The target is a KTSC domain-containing protein from an unclassified Mesorhizobium.

Target sequence: MPSTSIRKMEYDLDRRTLSVWFVASGKRYEFEGVPPETFAAFRAAFAKGRYFNDHIRNNFRYRLVASDSDPG

Starting minibinder: DEAFIIYLLSNAIQFKEFVRRLRNDKSLSKSEKRAKVEMRKDSFFSISFDALKILKKNRKSKKARRIYRRFKIIYKIVKPIIKAMVKDFYKHLQ

Predicted complex (target, then binder):
């Protein structure tokens, strides 16, 4: 199993919205207009940080979501 | 392999230019600039963290141990530079 610095990813198919949480910062980013096949490829990637940098970061509009989660 | 080191250095060099261009981009709000610099920082450290774990796990040969040590040394030098660039960016954003 590939280890990753990405804590969690969630995808809403109907809205085509991808959320990505980073381990070190705890920050969540929300990406718009992400095709389901792109999410599937991202989920399957061995080096998820590299895939994110190469294929997600610059290819979709996104925003930094203010943290609203408790520590659990 | 040495590809991890090349990728780390390339990303660090690109980070400097990224911050310069972002600071000068008048089409973006302060909020958008904050999101972009935080994203680039998170991406850089995510790549670095994954690389460290992979290299640490694959220390079976003399060559592989050397690559791991070199990556660690370079990362220790680069990490505070990246953090300083982000700090300076925020200083001028406000």
């Amino acid at each position: 199993m590939p280890s990753t610095s990405i804590r969690k990813m969630e995808y809403d198919l109907d809205r085509r919205t991808l959320s990505v949480w980073f381990v070190a910062s705890g920050k969540r980013y929300e990406f718009e207009g992400v095709p389901p096949e792109t999410f599937a490829a991202f989920r399957a990637a061995f080096a998820k940080g590299r895939y994110f940098n190469d294929h997600i970061r610059n290819n979709f509009r996104y925003r930094l979501v203010a943290s609203d989660s408790d520590p659990g | 392999d040495e590809a991890f080191i090349i990728y780390l250095l390339s990303n660090a060099i690109q980070f400097k230019e990224f911050v310069r261009r972002l600071r000068n981009d008048k089409s973006l709000s302060k909020s958008e600039k904050r999101a972009k610099v935080e994203m680039r920082k998170d991406s850089f450290f995510s790549i670095s963290f994954d690389a460290l774990k992979i290299l640490k796990k694959n220390r079976k040969s003399k060559k592989a141990r050397r690559i791991y040590r070199r990556f660690k040394i370079i990362y220790k030098i680069v990490k505070p530079i990246i953090k300083a660039m982000v700090k300076d960016f925020y200083k001028h954003l406000q």

The structures and binding changes described here are all computed predictions, not measurements.

The first variant, A35H/E38Q, alters the binder's second helix. Ala35 grazes the target's Tyr29, Tyr62 and Leu64, while Glu38 forms a salt bridge with the target's Lys27 and a backbone hydrogen bond with Tyr29. The pair is predicted to weaken binding, and the starting design remains the running best. No reliable pose emerges, so crowding by histidine and loss of the charge are both possible causes.

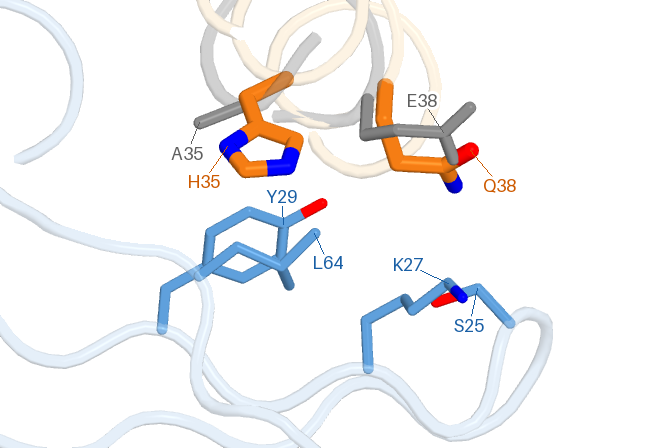
A35H/E38Q beside the target's Lys27, Tyr29 and Leu64, with old side chains gray, new ones orange and target residues blue. The close-ups each come from a single predicted structure, whose polar contacts are dashed; a bond that most other predictions lack is treated as absent in the text.

S46A removes a hydroxyl from the same helix, where Ser46 hydrogen-bonds to the target's Ser5 and rests against its Phe22. This swap is predicted to strengthen binding and joins the running best. Alanine keeps the Phe22 contact and a backbone hydrogen bond with Ser5. A helix-favoring methyl group probably suits this aromatic neighbor better than a hydroxyl does.

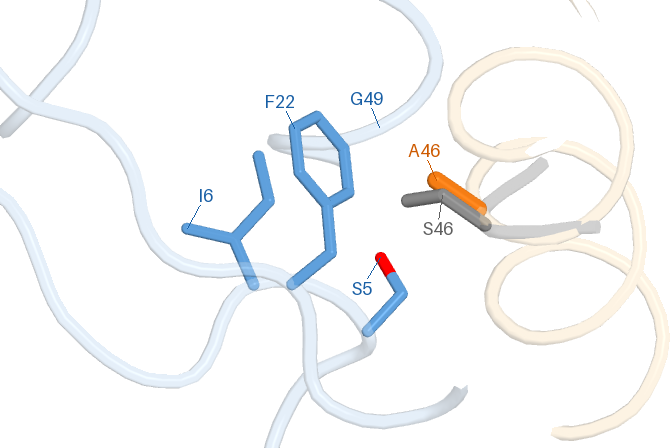
S46A with the target's Ser5 and Phe22.

One turn away, D42M replaces an aspartate that lies against the target's Phe22 and Tyr29 and hydrogen-bonds to its Ser25 and Tyr29. Predicted binding weakens sharply, and Asp42 stays. The variant has no dependable pose, but methionine is longer and cannot reproduce the carboxylate's hydrogen bonds, which may explain the loss.

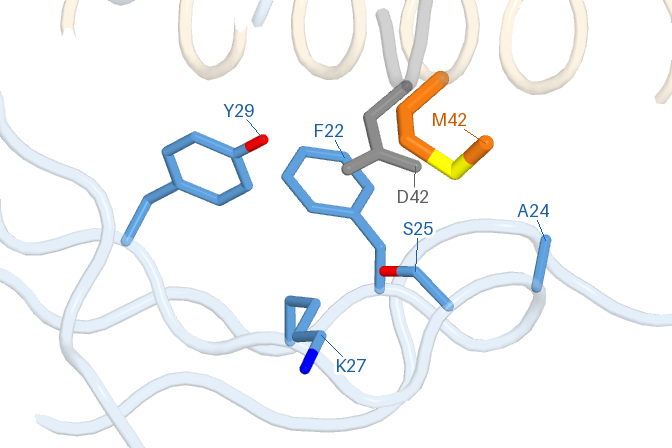
D42M with the target's Phe22, Ser25 and Tyr29.

The binder's Asp50, changed in D50Q, hydrogen-bonds to the target's Ser5 and to the backbone of Lys48 and Gly49, at the start of a target helix. Glutamine is predicted to weaken binding greatly and is dropped. The complex cannot be modelled with confidence. Exposed backbone NH groups at a helix's start welcome negative charge, so the cost could come from neutrality, extra length or both.

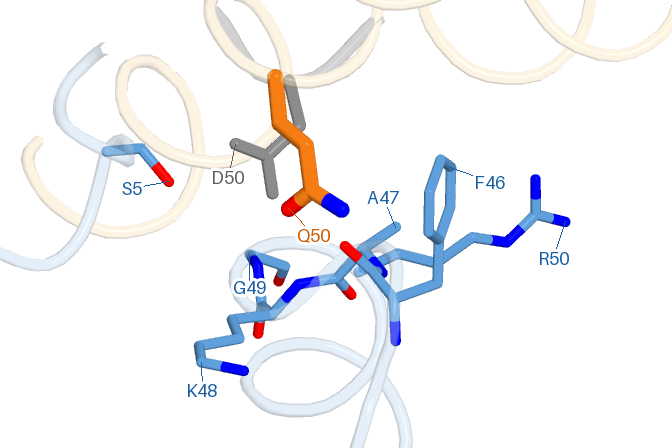
D50Q laid onto the earlier design's pose, near the target's Ser5, Lys48 and Gly49.

F49Y adds a hydroxyl to the binder ring that leans on the target's Ser5. Predicted binding is essentially unchanged, so the running best keeps Phe49. Tyrosine makes the same contact, suggesting that the ring does the work and the hydroxyl is merely tolerated.

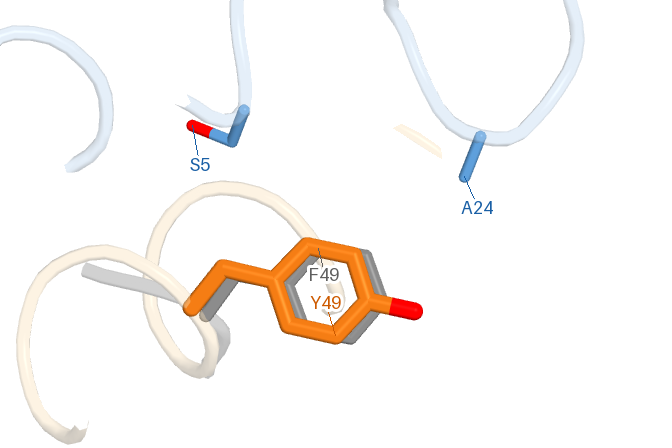
F49Y beside the target's Ser5 and Ala24.

D50N returns to the aspartate that bonds with the target's Ser5, Lys48 and Gly49, keeping its size while removing its charge. A large weakening of binding is predicted, and Asp50 stays. Again there is no trustworthy pose. Since both amides fare badly, length alone is an unlikely explanation, and the site appears to need the charged carboxylate with its two accepting oxygens.

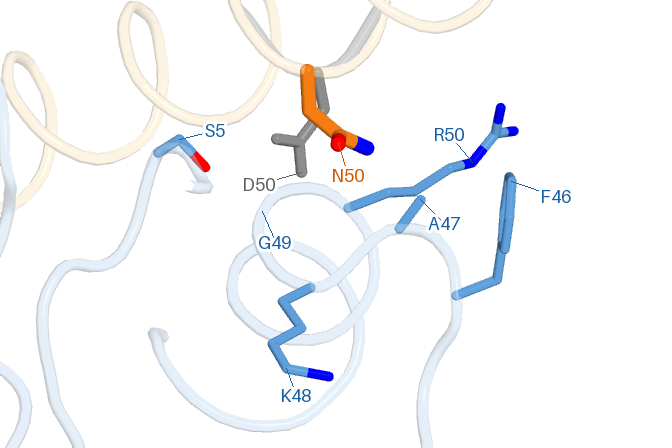
D50N laid onto the earlier design's pose, near the target's Ser5, Lys48 and Gly49.

Next comes E38W. In the running best, Glu38 lies along the target's Lys27 and shares a backbone hydrogen bond with its Tyr29. The swap is predicted to weaken binding and is set aside. Tryptophan preserves both contacts, and the binder's Ala35 even settles against the target's Leu64, so the contacts do not explain the result. A bulky, nonpolar ring may be a poor partner for the lysine.

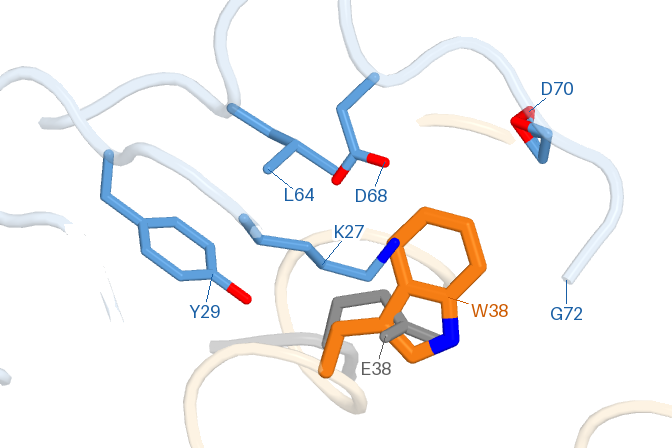
E38W with the target's Lys27, Tyr29 and Leu64.

M39L changes the binder residue that sits in a pocket lined by the target's Tyr29, Phe31, Phe52, Arg57 and Tyr62. Binding is predicted to strengthen, and Leu39 enters the running best. Leucine retains those neighbors and the backbone hydrogen bond with Tyr29, and in this model also reaches the target's Phe22. Its branched, less flexible side chain plausibly fits the aromatic pocket more snugly.

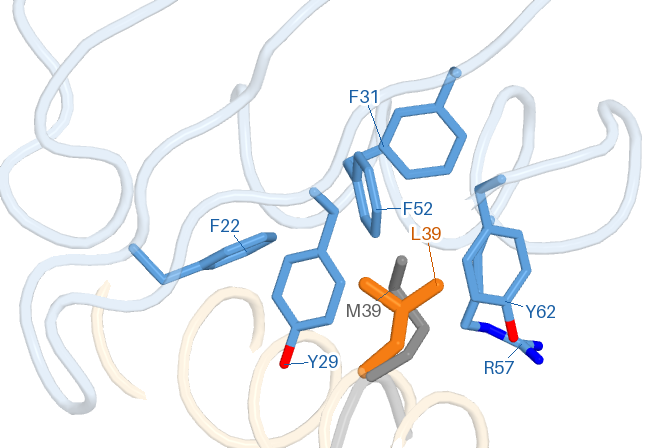
M39L among the target's Phe22, Tyr29, Phe31, Phe52, Arg57 and Tyr62.

With F49Q, the ring resting on the target's Ser5 becomes a flexible amide. The prediction is weaker binding, so Phe49 remains. Glutamine only brushes Ser5. Elsewhere, the binder's Glu38 gains contact with the target's Leu64, and the binder's Asn11 loses a hydrogen bond to the target's Asn53. Given that tyrosine is tolerated, a broad ring seems to be what position 49 needs.

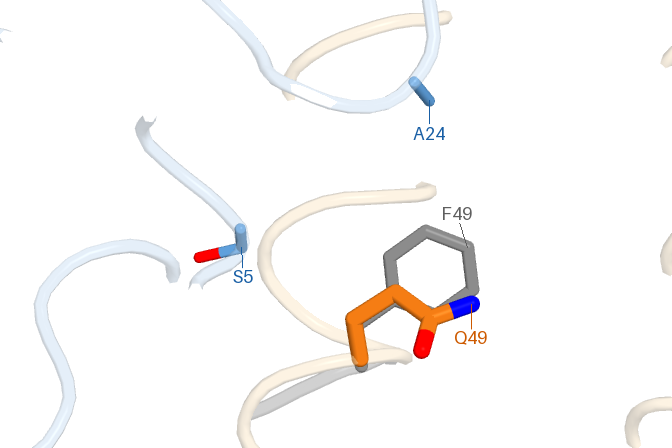
F49Q beside the target's Ser5 and Ala24.

R40E/K53Y combines two swaps on the second helix. Arg40 lies against the target's Arg57 despite their like charges, and Lys53 scarcely reaches the target's Thr4. Together they are predicted to weaken binding severely, and neither is kept. Glu40 does form a salt bridge with Arg57, and Tyr53 meets the target's Pro2, but the binder's Tyr7 and Asn11 both lose hydrogen bonds to the target's Asn53. Either swap could be responsible, and a new salt bridge is evidently no guarantee of a better predicted interface.

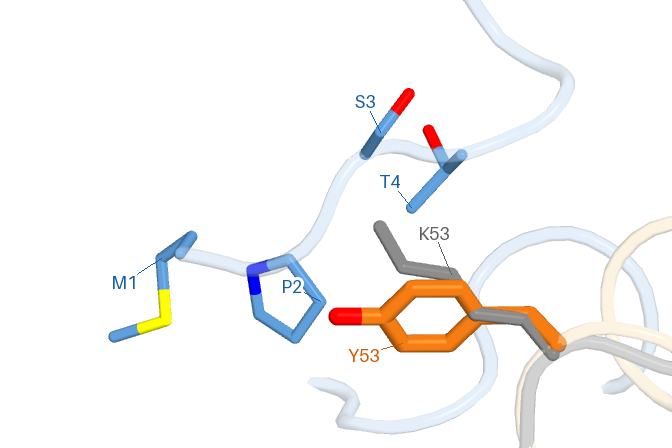
K53Y, from R40E/K53Y, beside the target's Met1, Pro2, Ser3 and Thr4.

L39F puts a ring in place of the leucine enclosed by the target's Phe22, Tyr29, Phe31, Phe52, Arg57 and Tyr62. Predicted binding becomes much weaker, leaving Leu39 in the running best. No convincing pose is found. Because leucine and methionine both fit, the pocket is probably too tight for a wide, rigid side chain.

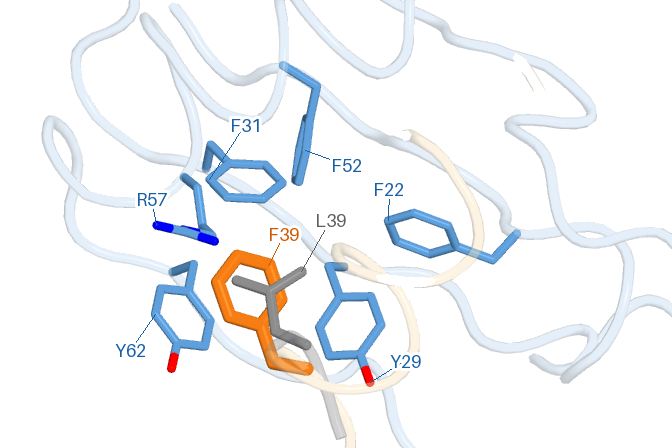
L39F among the target's Phe22, Tyr29, Phe31, Phe52, Arg57 and Tyr62.

In K36G/D42K, the binder gives up a lysine that skims the target's Tyr62 and the aspartate bonded to the target's Ser25 and Tyr29. This variant is predicted to weaken binding drastically and is discarded. Its placement on the target is uncertain. Losing Asp42 is a plausible cause, as D42M suggests, but glycine could also loosen the helix.

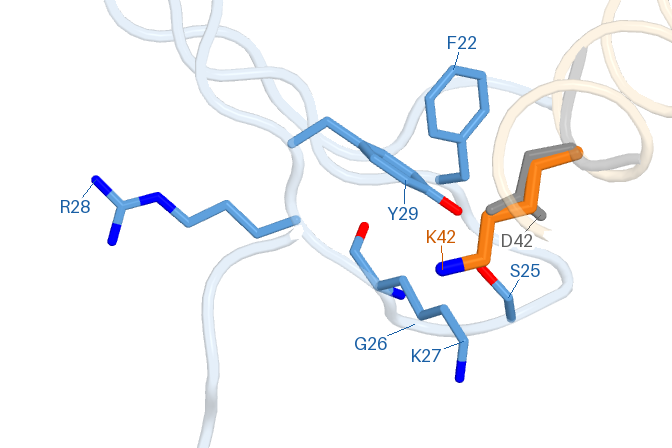
D42K, from K36G/D42K, laid onto the earlier design's pose near the target's Ser25, Lys27 and Tyr29.

S10K/I47A involves two binder helices. Ser10, in the first, has no consistent target contact, while Ile47, in the second, touches the target's Gly49 and Asn53. The combination is predicted to strengthen binding, and both swaps are carried forward. Lys10 also lacks a lasting partner, and Ala47 touches just Asn53. The binder's Ser43 now meets the target's Arg57 and Asp50 meets the target's Ala47, although the binder's Asn11 loses its bond to Asn53. Less bulk may let the helix settle closer, but neither swap is tested alone.

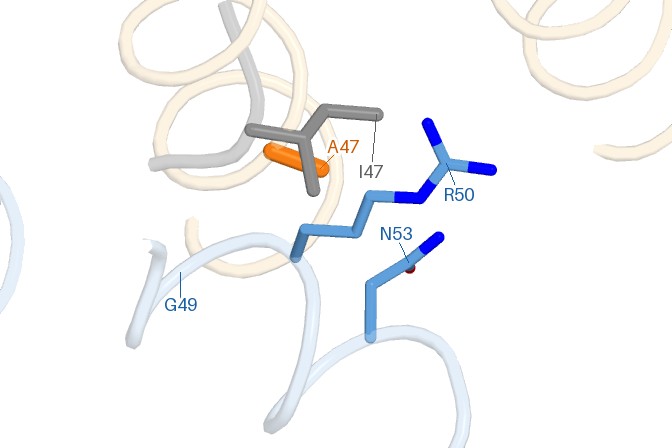
I47A, from S10K/I47A, with the target's Gly49, Arg50 and Asn53.

R34E reverses the charge of a second-helix residue that has no regular partner on the target. Predicted binding hardly moves, and Arg34 stays. Glutamate finds no partner either, which likely explains the indifference. The bond from the binder's Asn11 to the target's Asn53 reappears without evident benefit.

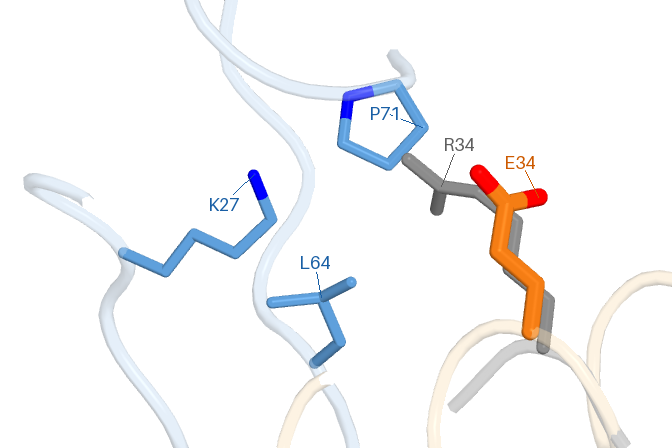
R34E with the target's Lys27, Leu64 and Pro71.

A35V/L39M enlarges the alanine that grazes the target's Tyr29, Tyr62 and Leu64, and restores methionine where leucine fills the aromatic pocket. No appreciable change in binding is predicted, so the running best stands. Val35 presses on Leu64 and the binder's Asn11 bonds to the target's Asn53, while Met39 misses the target's Phe31 and the binder's Glu38 loses its backbone bond with Tyr29. Valine may offset the return to methionine, though the pair cannot establish that.

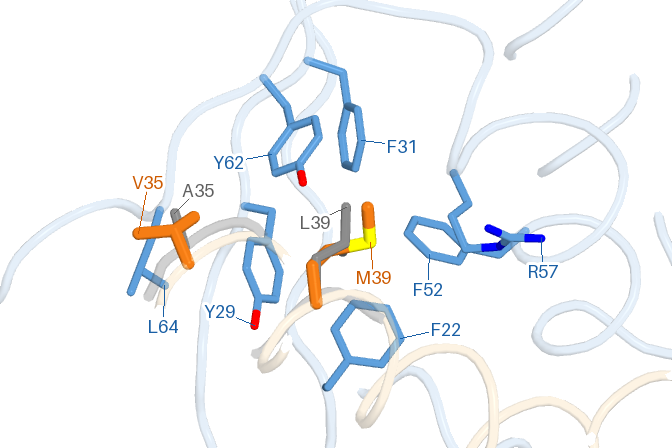
A35V/L39M with the target's Tyr29, Phe31, Tyr62 and Leu64.

E38S/S43A shrinks two binder side chains. Glu38 contacts the target's Lys27 and Tyr29, and Ser43 touches the target's Phe52 and Arg57 while hydrogen-bonding to its Asn53. The variant leaves predicted binding about level and is not adopted. Ser38 hydrogen-bonds to Lys27 and Tyr29, and Ala43 nestles against Phe52, Asn53 and Arg57. These new contacts may compensate for the old, so neither the charge at 38 nor the hydroxyl at 43 looks indispensable.

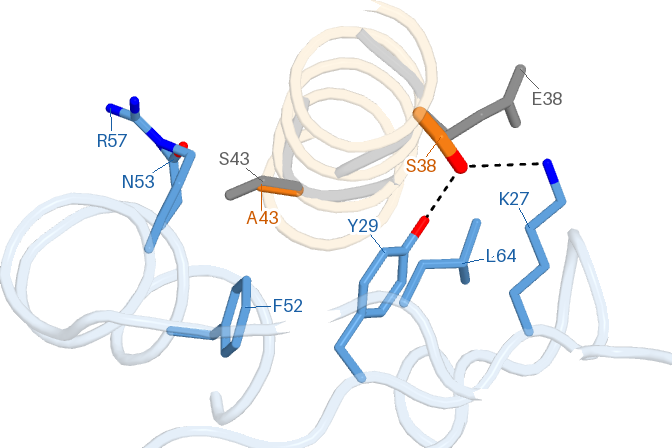
E38S/S43A with the target's Lys27, Tyr29, Phe52, Asn53 and Arg57.

The best design overall carries S10K/M39L/S46A/I47A. It has a confidently modelled interface and is predicted to bind far more strongly than the starting design.

Final sequence: DEAFIIYLLKNAIQFKEFVRRLRNDKSLSKSEKRAKVELRKDSFFAASFDALKILKKNRKSKKARRIYRRFKIIYKIVKPIIKAMVKDFYKHLQ

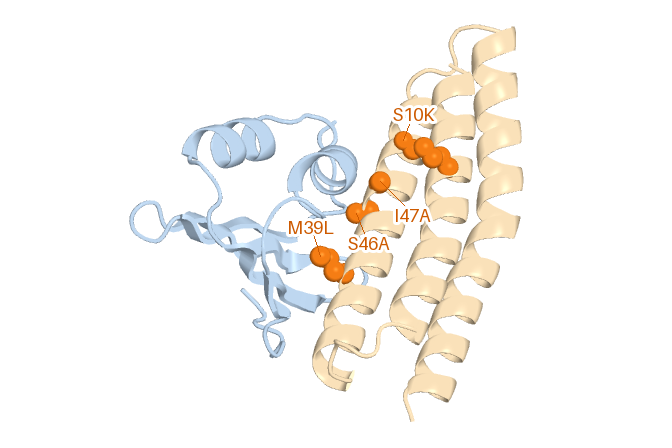
The whole final complex, with the target pale blue, the binder pale orange and side chains that differ from the start as orange spheres.

The predictions favor a binder helix that combines a fitted hydrophobic anchor with two aspartates. At binder position 39, leucine best suits the pocket formed by the target's Tyr29, Phe31, Phe52, Arg57 and Tyr62, and methionine is workable. Asp42 serves the target's Ser25 and Tyr29, while Asp50 serves its Ser5 and the backbone from Lys48 to Arg50.

Around these, the predictions favor alanine at 46 against the target's Phe22, an aromatic ring at 49 over its Ser5, and glutamate or possibly serine at 38 beside its Lys27. Small residues fit at 43 and 47 near the target's Asn53, though that evidence comes from paired swaps. From the first helix, the binder's Tyr7, never varied, hydrogen-bonds to the target's Asn53 and Asp54. The changes to avoid are replacing either aspartate, putting a large ring at 38 or 39, removing the ring at 49, and combining Glu40 with Tyr53.